# Nanobody variants against a Rhodobacterales adenosylmethionine decarboxylase

Target sequence: MDQFIPGTHLLIDHRGGKGMTDAALLEKVMRGAAEAAGATVLSAHFHSFPDRAGVTGVLLLAESHISVHTWPEHDYAAFDIFVCGEGTGKKAADYLARALLPDWTQIRAVQRNHFSHPVS

Starting nanobody sequence: EVQLVESGGGVVQPGGSLRLSCAASGFTIDGLPLYWYRQAAGIERELIASIGDDGKTDYVDSVKGRFTISRDNSENTMYLQMNSLRAEDTGLYYCATYAKRGTTLKAVWGQGTLVTVSS

This is the structural model for those sequences.
Amino acid sequence: MDQFIPGTHLLIDHRGGKGMTDAALLEKVMRGAAEAAGATVLSAHFHSFPDRAGVTGVLLLAESHISVHTWPEHDYAAFDIFVCGEGTGKKAADYLARALLPDWTQIRAVQRNHFSHPVS
Amino acid sequence: EVQLVESGGGVVQPGGSLRLSCAASGFTIDGLPLYWYRQAAGIERELIASIGDDGKTDYVDSVKGRFTISRDNSENTMYLQMNSLRAEDTGLYYCATYAKRGTTLKAVWGQGTLVTVSS
Repeated sequence: MDQFIPGTHLLIDHRGGKGMTDAALLEKVMRGAAEAAGATVLSAHFHSFPDRAGVTGVLLLAESHISVHTWPEHDYAAFDIFVCGEGTGKKAADYLARALLPDWTQIRAVQRNHFSHPVS
Repeated sequence: EVQLVESGGGVVQPGGSLRLSCAASGFTIDGLPLYWYRQAAGIERELIASIGDDGKTDYVDSVKGRFTISRDNSENTMYLQMNSLRAEDTGLYYCATYAKRGTTLKAVWGQGTLVTVSS
């Protein structure tokens, strides 16, 4: 029985770099990352926090989503990239790094709908 | 100590050519993506060319067809061949990569080499 495999979820940490307080830049860059992955953007929602200047945002994709949350006070941003297709999420992650220029980045990949035990 | 060092910048006439080099020391470039950025006065750094560990290249539209990025892993060096230079190509040119540090990647930047295109 064929198992449905929706794709790989990338958990991305950025330390340093630009865009931590700039919702417009983050949306522009995240749209570019979606394009690099061959994804179709359906809508975008971004919110800036006036007290700490951080940003939270999401790009809804036909293929899934990309999201961000920044903590400028900690010089940190978290991105989630979930897109279908082998290697397409990595293209989006690479786009984020070369556009936002973090000093350090880490990527952890989680395959979705992957069970260690057969269900059938 | 890990370093990237650019060289090959200088003054050139419009329509001229330059070849930039980026030499790595303290680490190997093999297996890493490599990038060229440029910075004109008063403007933030912009990515202009990239070359992956698989050799695939990508360019911004403003340099496509005029600039060629290449790598020589045995010499631990990356190059940018710049042809048909224009005044708007004037700026500091930086090479960069993300080198592995355990489970994370650390940005490594050169100090830049100046390219001036003027008559």

The target was adenosylmethionine decarboxylase from Rhodobacterales, or possibly one domain of it, and the binder was a 119-residue nanobody (VHH). The site comprised target residues in helical structure (K91, D94, A97, R98), a strand (D103, W104, T105, Q106) and loops (K18, L101, P102). Numbering is sequential along each chain and follows no antibody scheme.

In the starting design, the binder's third complementarity-determining region (CDR3) paired with the target strand through backbone hydrogen bonds. Binder Y35 in CDR1 and framework residues Y37, L47 and W109 gathered around target R98 and L101, while binder E44 formed a salt bridge with target K18.

All structures and outcomes here were computed, and none was tested experimentally. Each trial mutated the best design so far, called the reference, and was compared with it.

## CDR3 and CDR1 along the strand and helix

Trial 1 changed K to S at position 106 in CDR3, and predicted affinity decreased sharply. The lysine had rested against target W104, whereas the serine variant could not be placed on the target with confidence. Lysine's long hydrocarbon stem can cover part of an indole ring, and serine was probably too short to do so.

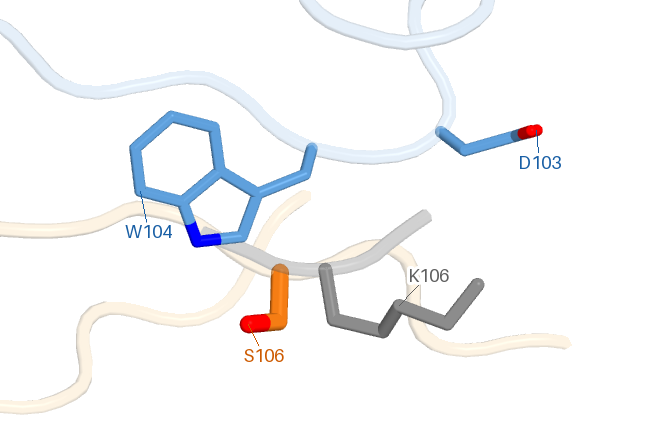
K to S at binder position 106 near target D103 and W104, with the old side chain gray, the new one orange and target residues blue. Only one of the repeated predictions is pictured each time, with dashes for its possible hydrogen bonds; the description keeps to bonds found in a majority of the models.

In trial 2, P to N at position 33 in CDR1 increased predicted affinity. Proline had made no consistent contact with the target, but asparagine formed a hydrogen bond to target D94. Its amide offers a carboxylate the donor that proline lacks, which plausibly explained the gain. This variant became the reference.

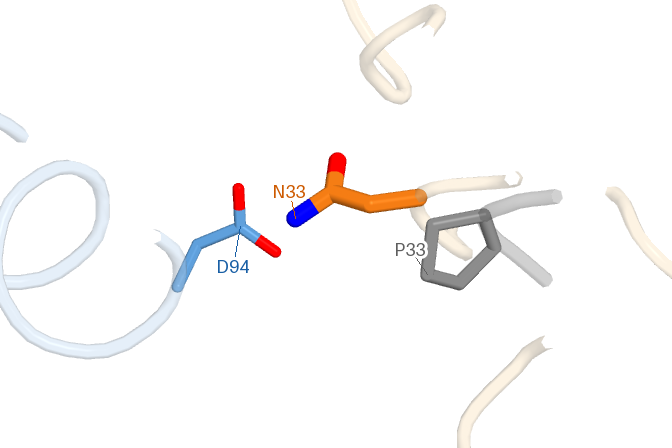
P to N at binder position 33, beside target D94.

Trial 3 introduced K to P at position 106 and produced a large decrease in predicted affinity. No reliable binding arrangement emerged. Like serine, proline probably could not replace the lysine's packing on target W104, and its constrained backbone may also have distorted the stretch of CDR3 that paired with the strand.

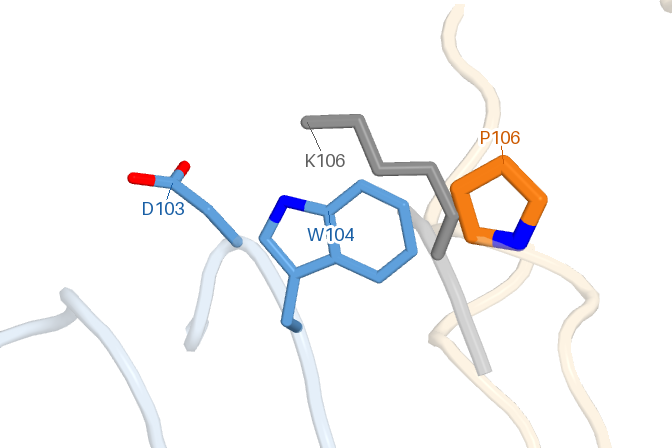
K to P at binder position 106, overlaid on the earlier design's pose, with target D103 and W104.

Trial 4, Y to V at position 98 in CDR3, decreased predicted affinity steeply. The tyrosine had lain against target A97, P102 and T105 and hydrogen-bonded to the backbone of P102, spanning the region between helix and strand. The variant's placement was uncertain, but a short side chain without a hydroxyl seemed unlikely to fill either role.

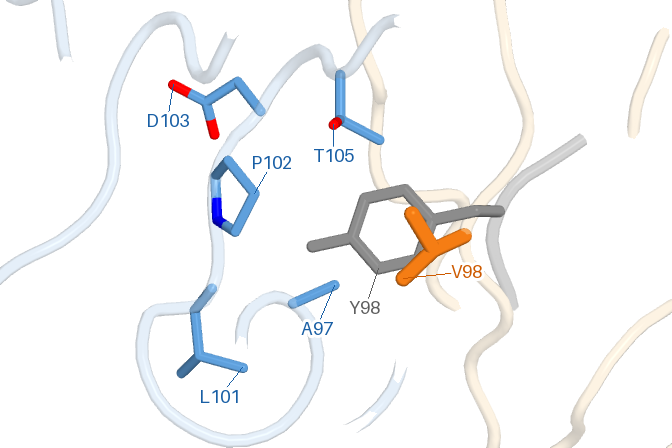
Y to V at binder position 98, superimposed on the earlier design's pose, with target A97, L101, P102, D103 and T105.

With Y to K at position 98 in trial 5, predicted affinity again decreased greatly, and the complex was poorly defined. Lysine is long and can donate hydrogen bonds, so those properties alone were apparently insufficient. The surface formed by target A97, P102 and T105 may have needed a broad ring holding its donor in a fixed direction.

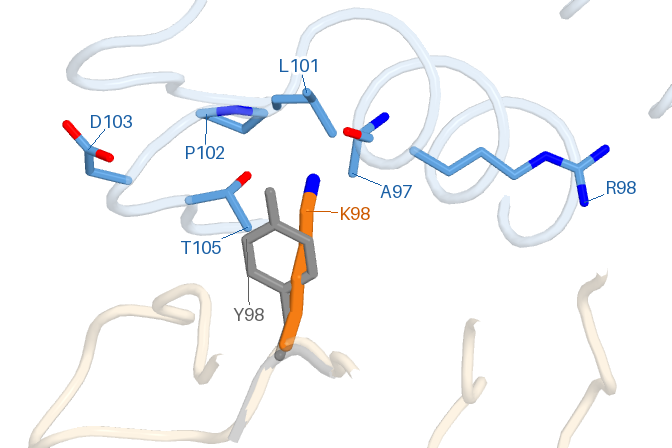
Y to K at binder position 98, laid onto the earlier design's pose, with target A97, R98, L101, P102, D103 and T105.

Trial 6 changed T to R at position 104 in CDR3 and left predicted affinity about the same. Arginine packed against target W104 and Q106, as threonine had, while neighboring binder T103 lost its hydrogen bond to target Q106. The position evidently had room for a long, charged side chain, but the mutation was not retained.

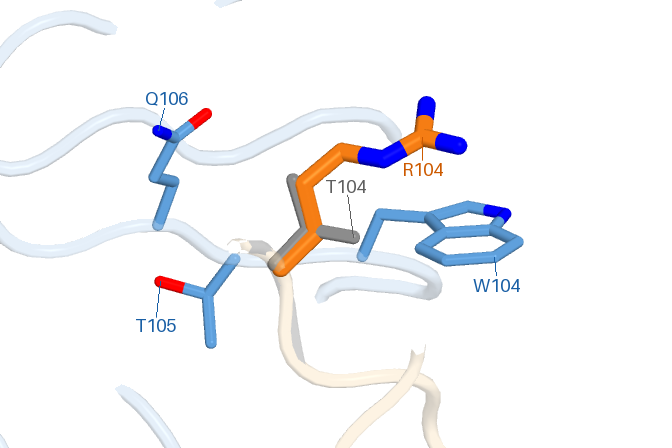
T to R at binder position 104, alongside target W104, T105 and Q106.

In trial 7, Y to F at position 35 in CDR1 caused a large decrease in predicted affinity. In the reference, this tyrosine hydrogen-bonded to target D94 and leaned on target R98; the variant yielded no dependable model of the complex. Because phenylalanine keeps the ring and lacks only the hydroxyl, the result pointed to the importance of the bond to D94.

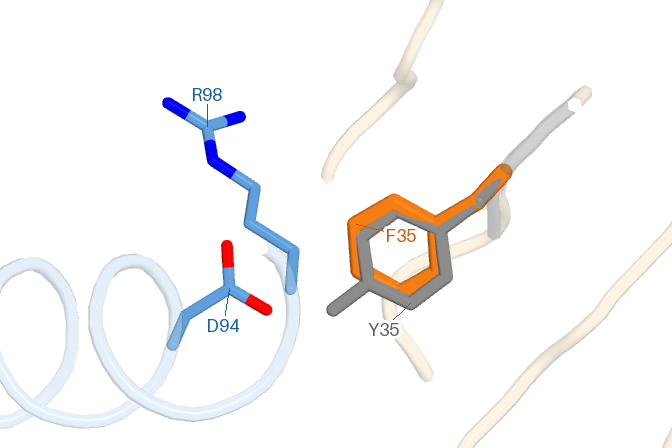
Y to F at binder position 35, overlaid on the earlier design's pose, with target D94 and R98.

Trial 8 combined D to E at position 54 in CDR2 with Y to H at position 98, and predicted affinity decreased sharply. Binder D54 had had no stable target contact, whereas binder Y98 had engaged target A97, P102 and T105. The variant had no well-defined position on the target. Trials 4 and 5 made loss of the tyrosine the likelier cause, although neither mutation was tested alone.

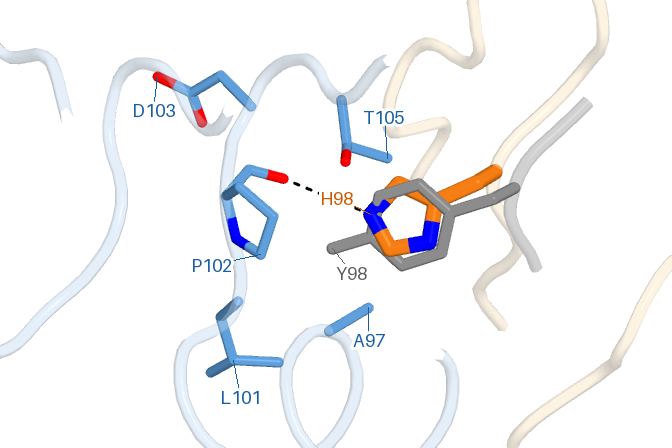
Y to H at binder position 98, among target A97, L101, P102, D103 and T105.

Trial 9 tested Y to V at position 35. Predicted affinity decreased greatly. Valine still touched target R98 but could not hydrogen-bond to target D94. Together with the phenylalanine variant, this suggested that nonpolar contact with R98 was not enough, and that the position also needed a donor able to reach the acid.

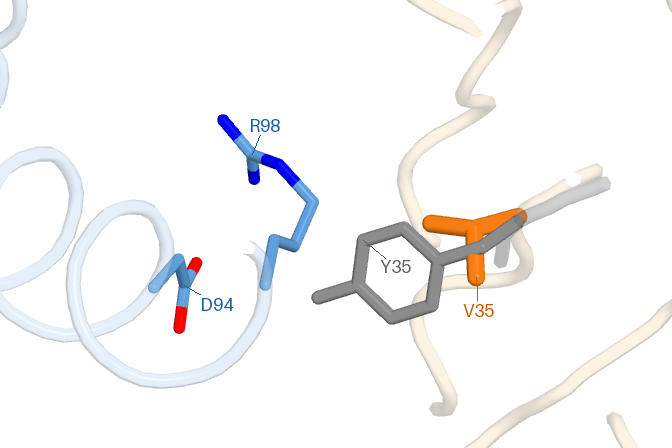
Y to V at binder position 35, near target D94 and R98.

## The target loop, K91 and the strand backbone

Trial 10 changed A to L at position 107 in CDR3, which increased predicted affinity. Leucine kept the alanine's backbone hydrogen bond and packing with target D103 and also reached target L101. Elsewhere, binder Y98 gained a hydrogen bond to the backbone of target A97. The larger side chain probably helped by burying more nonpolar surface on the loop, and L107 joined N33 in the reference.

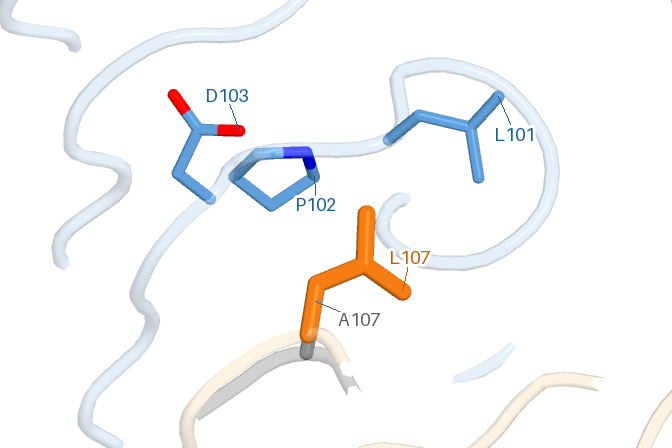
A to L at binder position 107, with target L101, P102 and D103.

In trial 11, K to D at position 56 in CDR2 brought an increase in predicted affinity. The binder lysine had sat close to target K91, placing like charges together. Aspartate formed a salt bridge with K91 instead, and binder D54 gained one as well. Replacing repulsion with attraction was the likely benefit, and the mutation was carried forward.

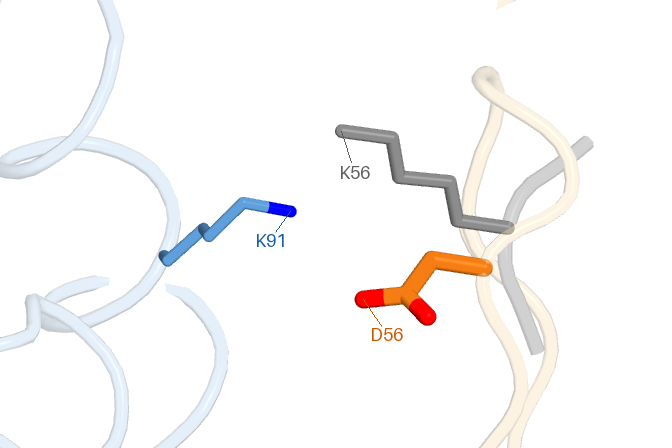
K to D at binder position 56, opposite target K91.

Trial 12, L to Q at position 105 in CDR3, made no appreciable difference to predicted affinity. The backbone hydrogen bond with target T105 persisted, although packing against that residue disappeared, as did the contact between binder T104 and target W104. The position appeared to contribute mainly through its backbone. The reference kept leucine.

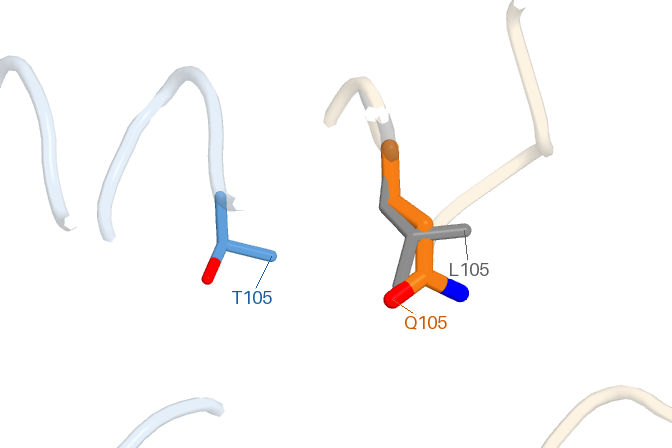
L to Q at binder position 105, next to target T105.

## Around target R98, W104 and D94

Trial 13 changed S to E at position 50 in CDR2, and predicted affinity decreased. Serine had only grazed target R98, whereas glutamate packed against it and formed a salt bridge; binder L107 also gained contact with target P102. However, binder N33 and Y35 both lost their packing against target D94, and Y35 lost its hydrogen bond to it. These losses apparently outweighed the new charge pair.

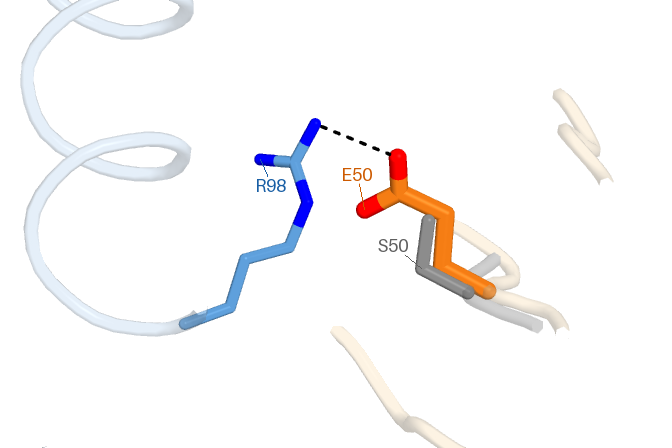
S to E at binder position 50, beside target R98.

Trial 14 paired T to R at position 104 with K to Y at position 106. Predicted affinity increased, and both mutations entered the reference. Binder R104 still contacted target W104 and Q106, and binder Y106 took over the lysine's contact with target W104, while binder R101 ceased to touch that tryptophan. An aromatic ring may have suited the indole better. The neutral result for arginine in trial 6 fitted that reading, but tyrosine was never introduced alone, so the gain belonged to the pair.

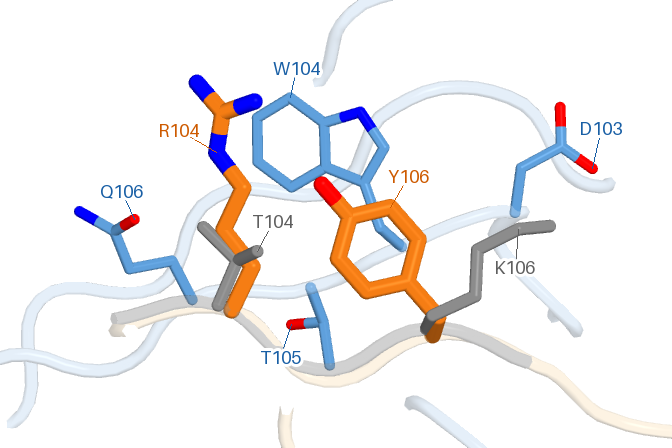
T to R at binder position 104 and K to Y at position 106, with target D103, W104, T105 and Q106.

Trial 15 applied S to E at position 50 to the updated reference, and predicted affinity decreased once more. Serine now packed against target R98, and glutamate added a salt bridge to that contact. As in trial 13, target D94 lost its packing with binder N33 and Y35 and its hydrogen bond with Y35. The repetition suggested that the longer side chain engaged R98 at the expense of the neighboring CDR1 contacts.

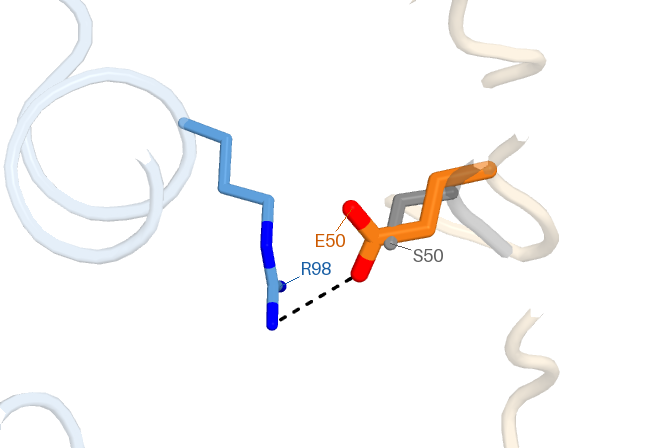
S to E at binder position 50, shown with target R98.

When trial 16 repeated L to Q at position 105, predicted affinity was essentially unchanged. Glutamine again preserved the backbone hydrogen bond to target T105 without the packing, and this time binder Y98 lost its bond to the backbone of target A97. Neither lost contact seemed critical, and the reference stayed as it was.

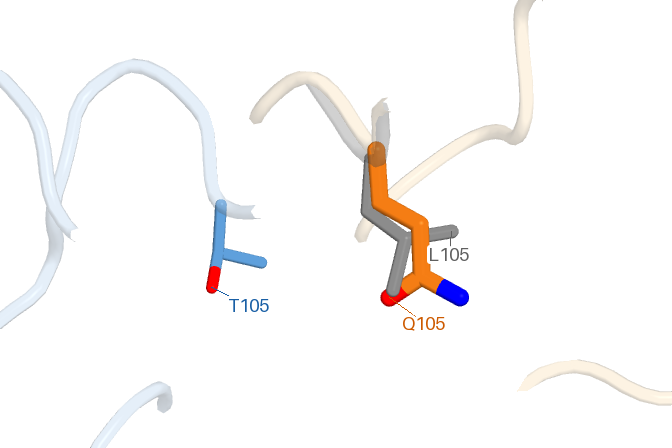
L to Q at binder position 105, shown with target T105.

Trial 17 combined S to Q at position 50 with L to N at position 107, giving a steep decrease in predicted affinity. Glutamine lay against target R98 and hydrogen-bonded to it, but the same CDR1 contacts with target D94 vanished as with glutamate, hinting that size mattered more than charge. Asparagine retained the backbone bond and packing with target D103 but lost the leucine's contact with target L101. Both changes may have contributed, and their shares could not be separated.

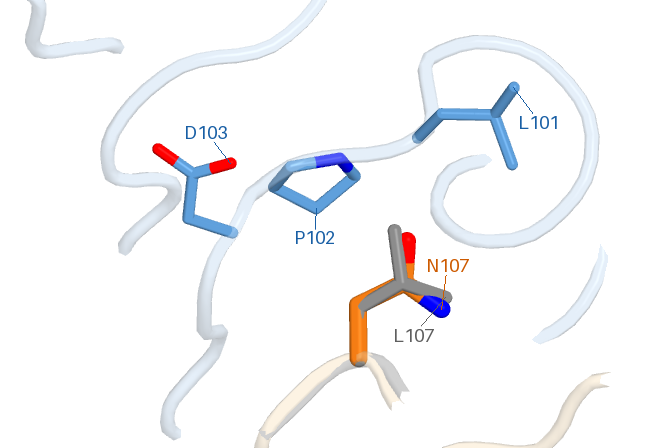
L to N at binder position 107, near target L101, P102 and D103.

In trial 18, N to R at position 33 decreased predicted affinity greatly. Asparagine had hydrogen-bonded to target D94 and packed against it, while the arginine variant could not be positioned reliably. Although arginine can pair with aspartate, it may have been too long for this space or repelled by nearby target R98.

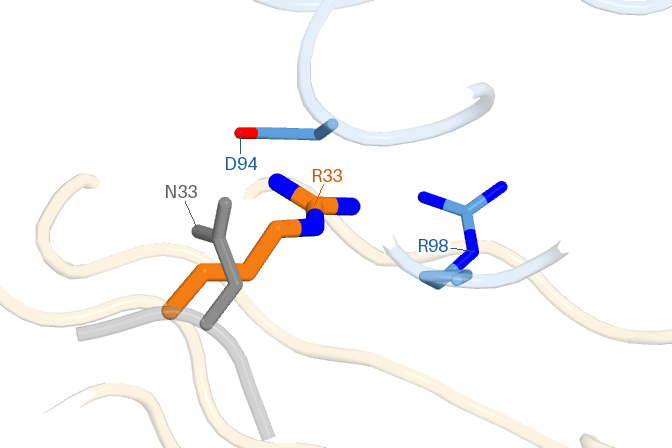
N to R at binder position 33, with target D94 and R98.

Trial 19 changed Y to L at position 106, and a decrease in predicted affinity followed. Leucine still lay against target W104, but binder T103 lost its hydrogen bond to target Q106. This single mutation supported a preference for tyrosine, perhaps because a flat ring matched the indole better than a branched aliphatic group did.

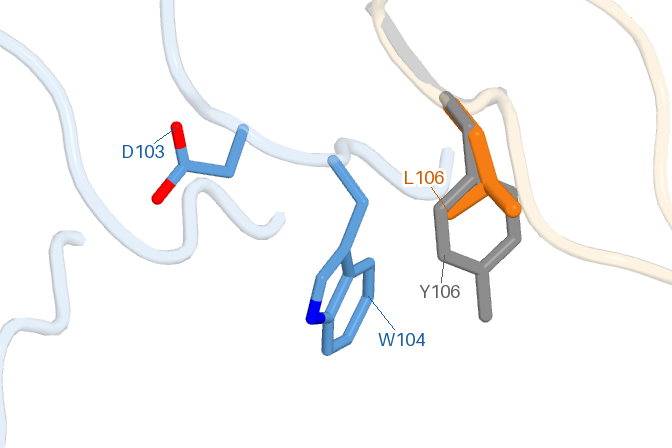
Y to L at binder position 106, beside target D103 and W104.

## The assembled interface

The best design overall was the reference established in trial 14, whose predicted affinity was greatly increased over the start. It carried P to N at position 33, K to D at position 56, T to R at position 104, K to Y at position 106 and A to L at position 107.

Final nanobody sequence: EVQLVESGGGVVQPGGSLRLSCAASGFTIDGLNLYWYRQAAGIERELIASIGDDGDTDYVDSVKGRFTISRDNSENTMYLQMNSLRAEDTGLYYCATYAKRGTRLYLVWGQGTLVTVSS

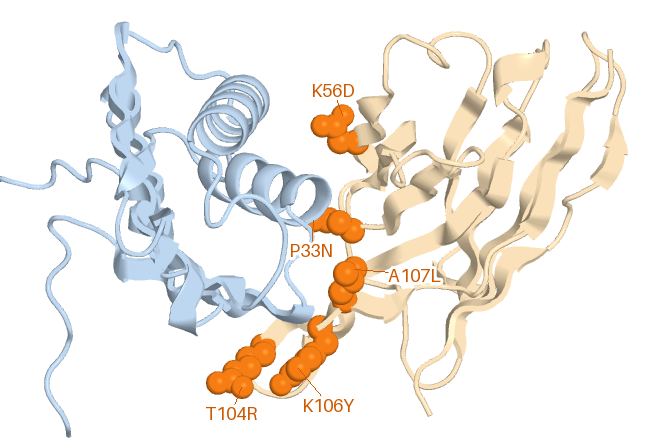
The whole final complex, with the target pale blue, the binder pale orange and the side chains that differ from the start as orange spheres.

Along the target helix, the predictions favored well-placed polar groups. Binder N33 and Y35 supplied hydrogen bonds to target D94, and an aspartate at binder position 56 joined D54 opposite target K91. A small serine was preferred at binder position 50. Target R98 was also held by binder Y35, Y37, L47 and a salt bridge from D58, although the last three were never varied.

Along the loop and strand, the predictions favored tyrosine at binder position 98, leucine at 107 against target L101, and tyrosine at 106 against target W104. Binder positions 105 and 107 maintained the backbone pairing with the strand. Side chains at binder positions 104 and 105 mattered less, with threonine or arginine tolerated at the former and leucine or glutamine at the latter.

The predictions disfavored every tested replacement of binder Y35 or Y98, serine or proline at 106, arginine at 33 and a lysine facing target K91. They also argued against longer side chains at position 50, where an added bond to target R98 came with the loss of contacts at target D94.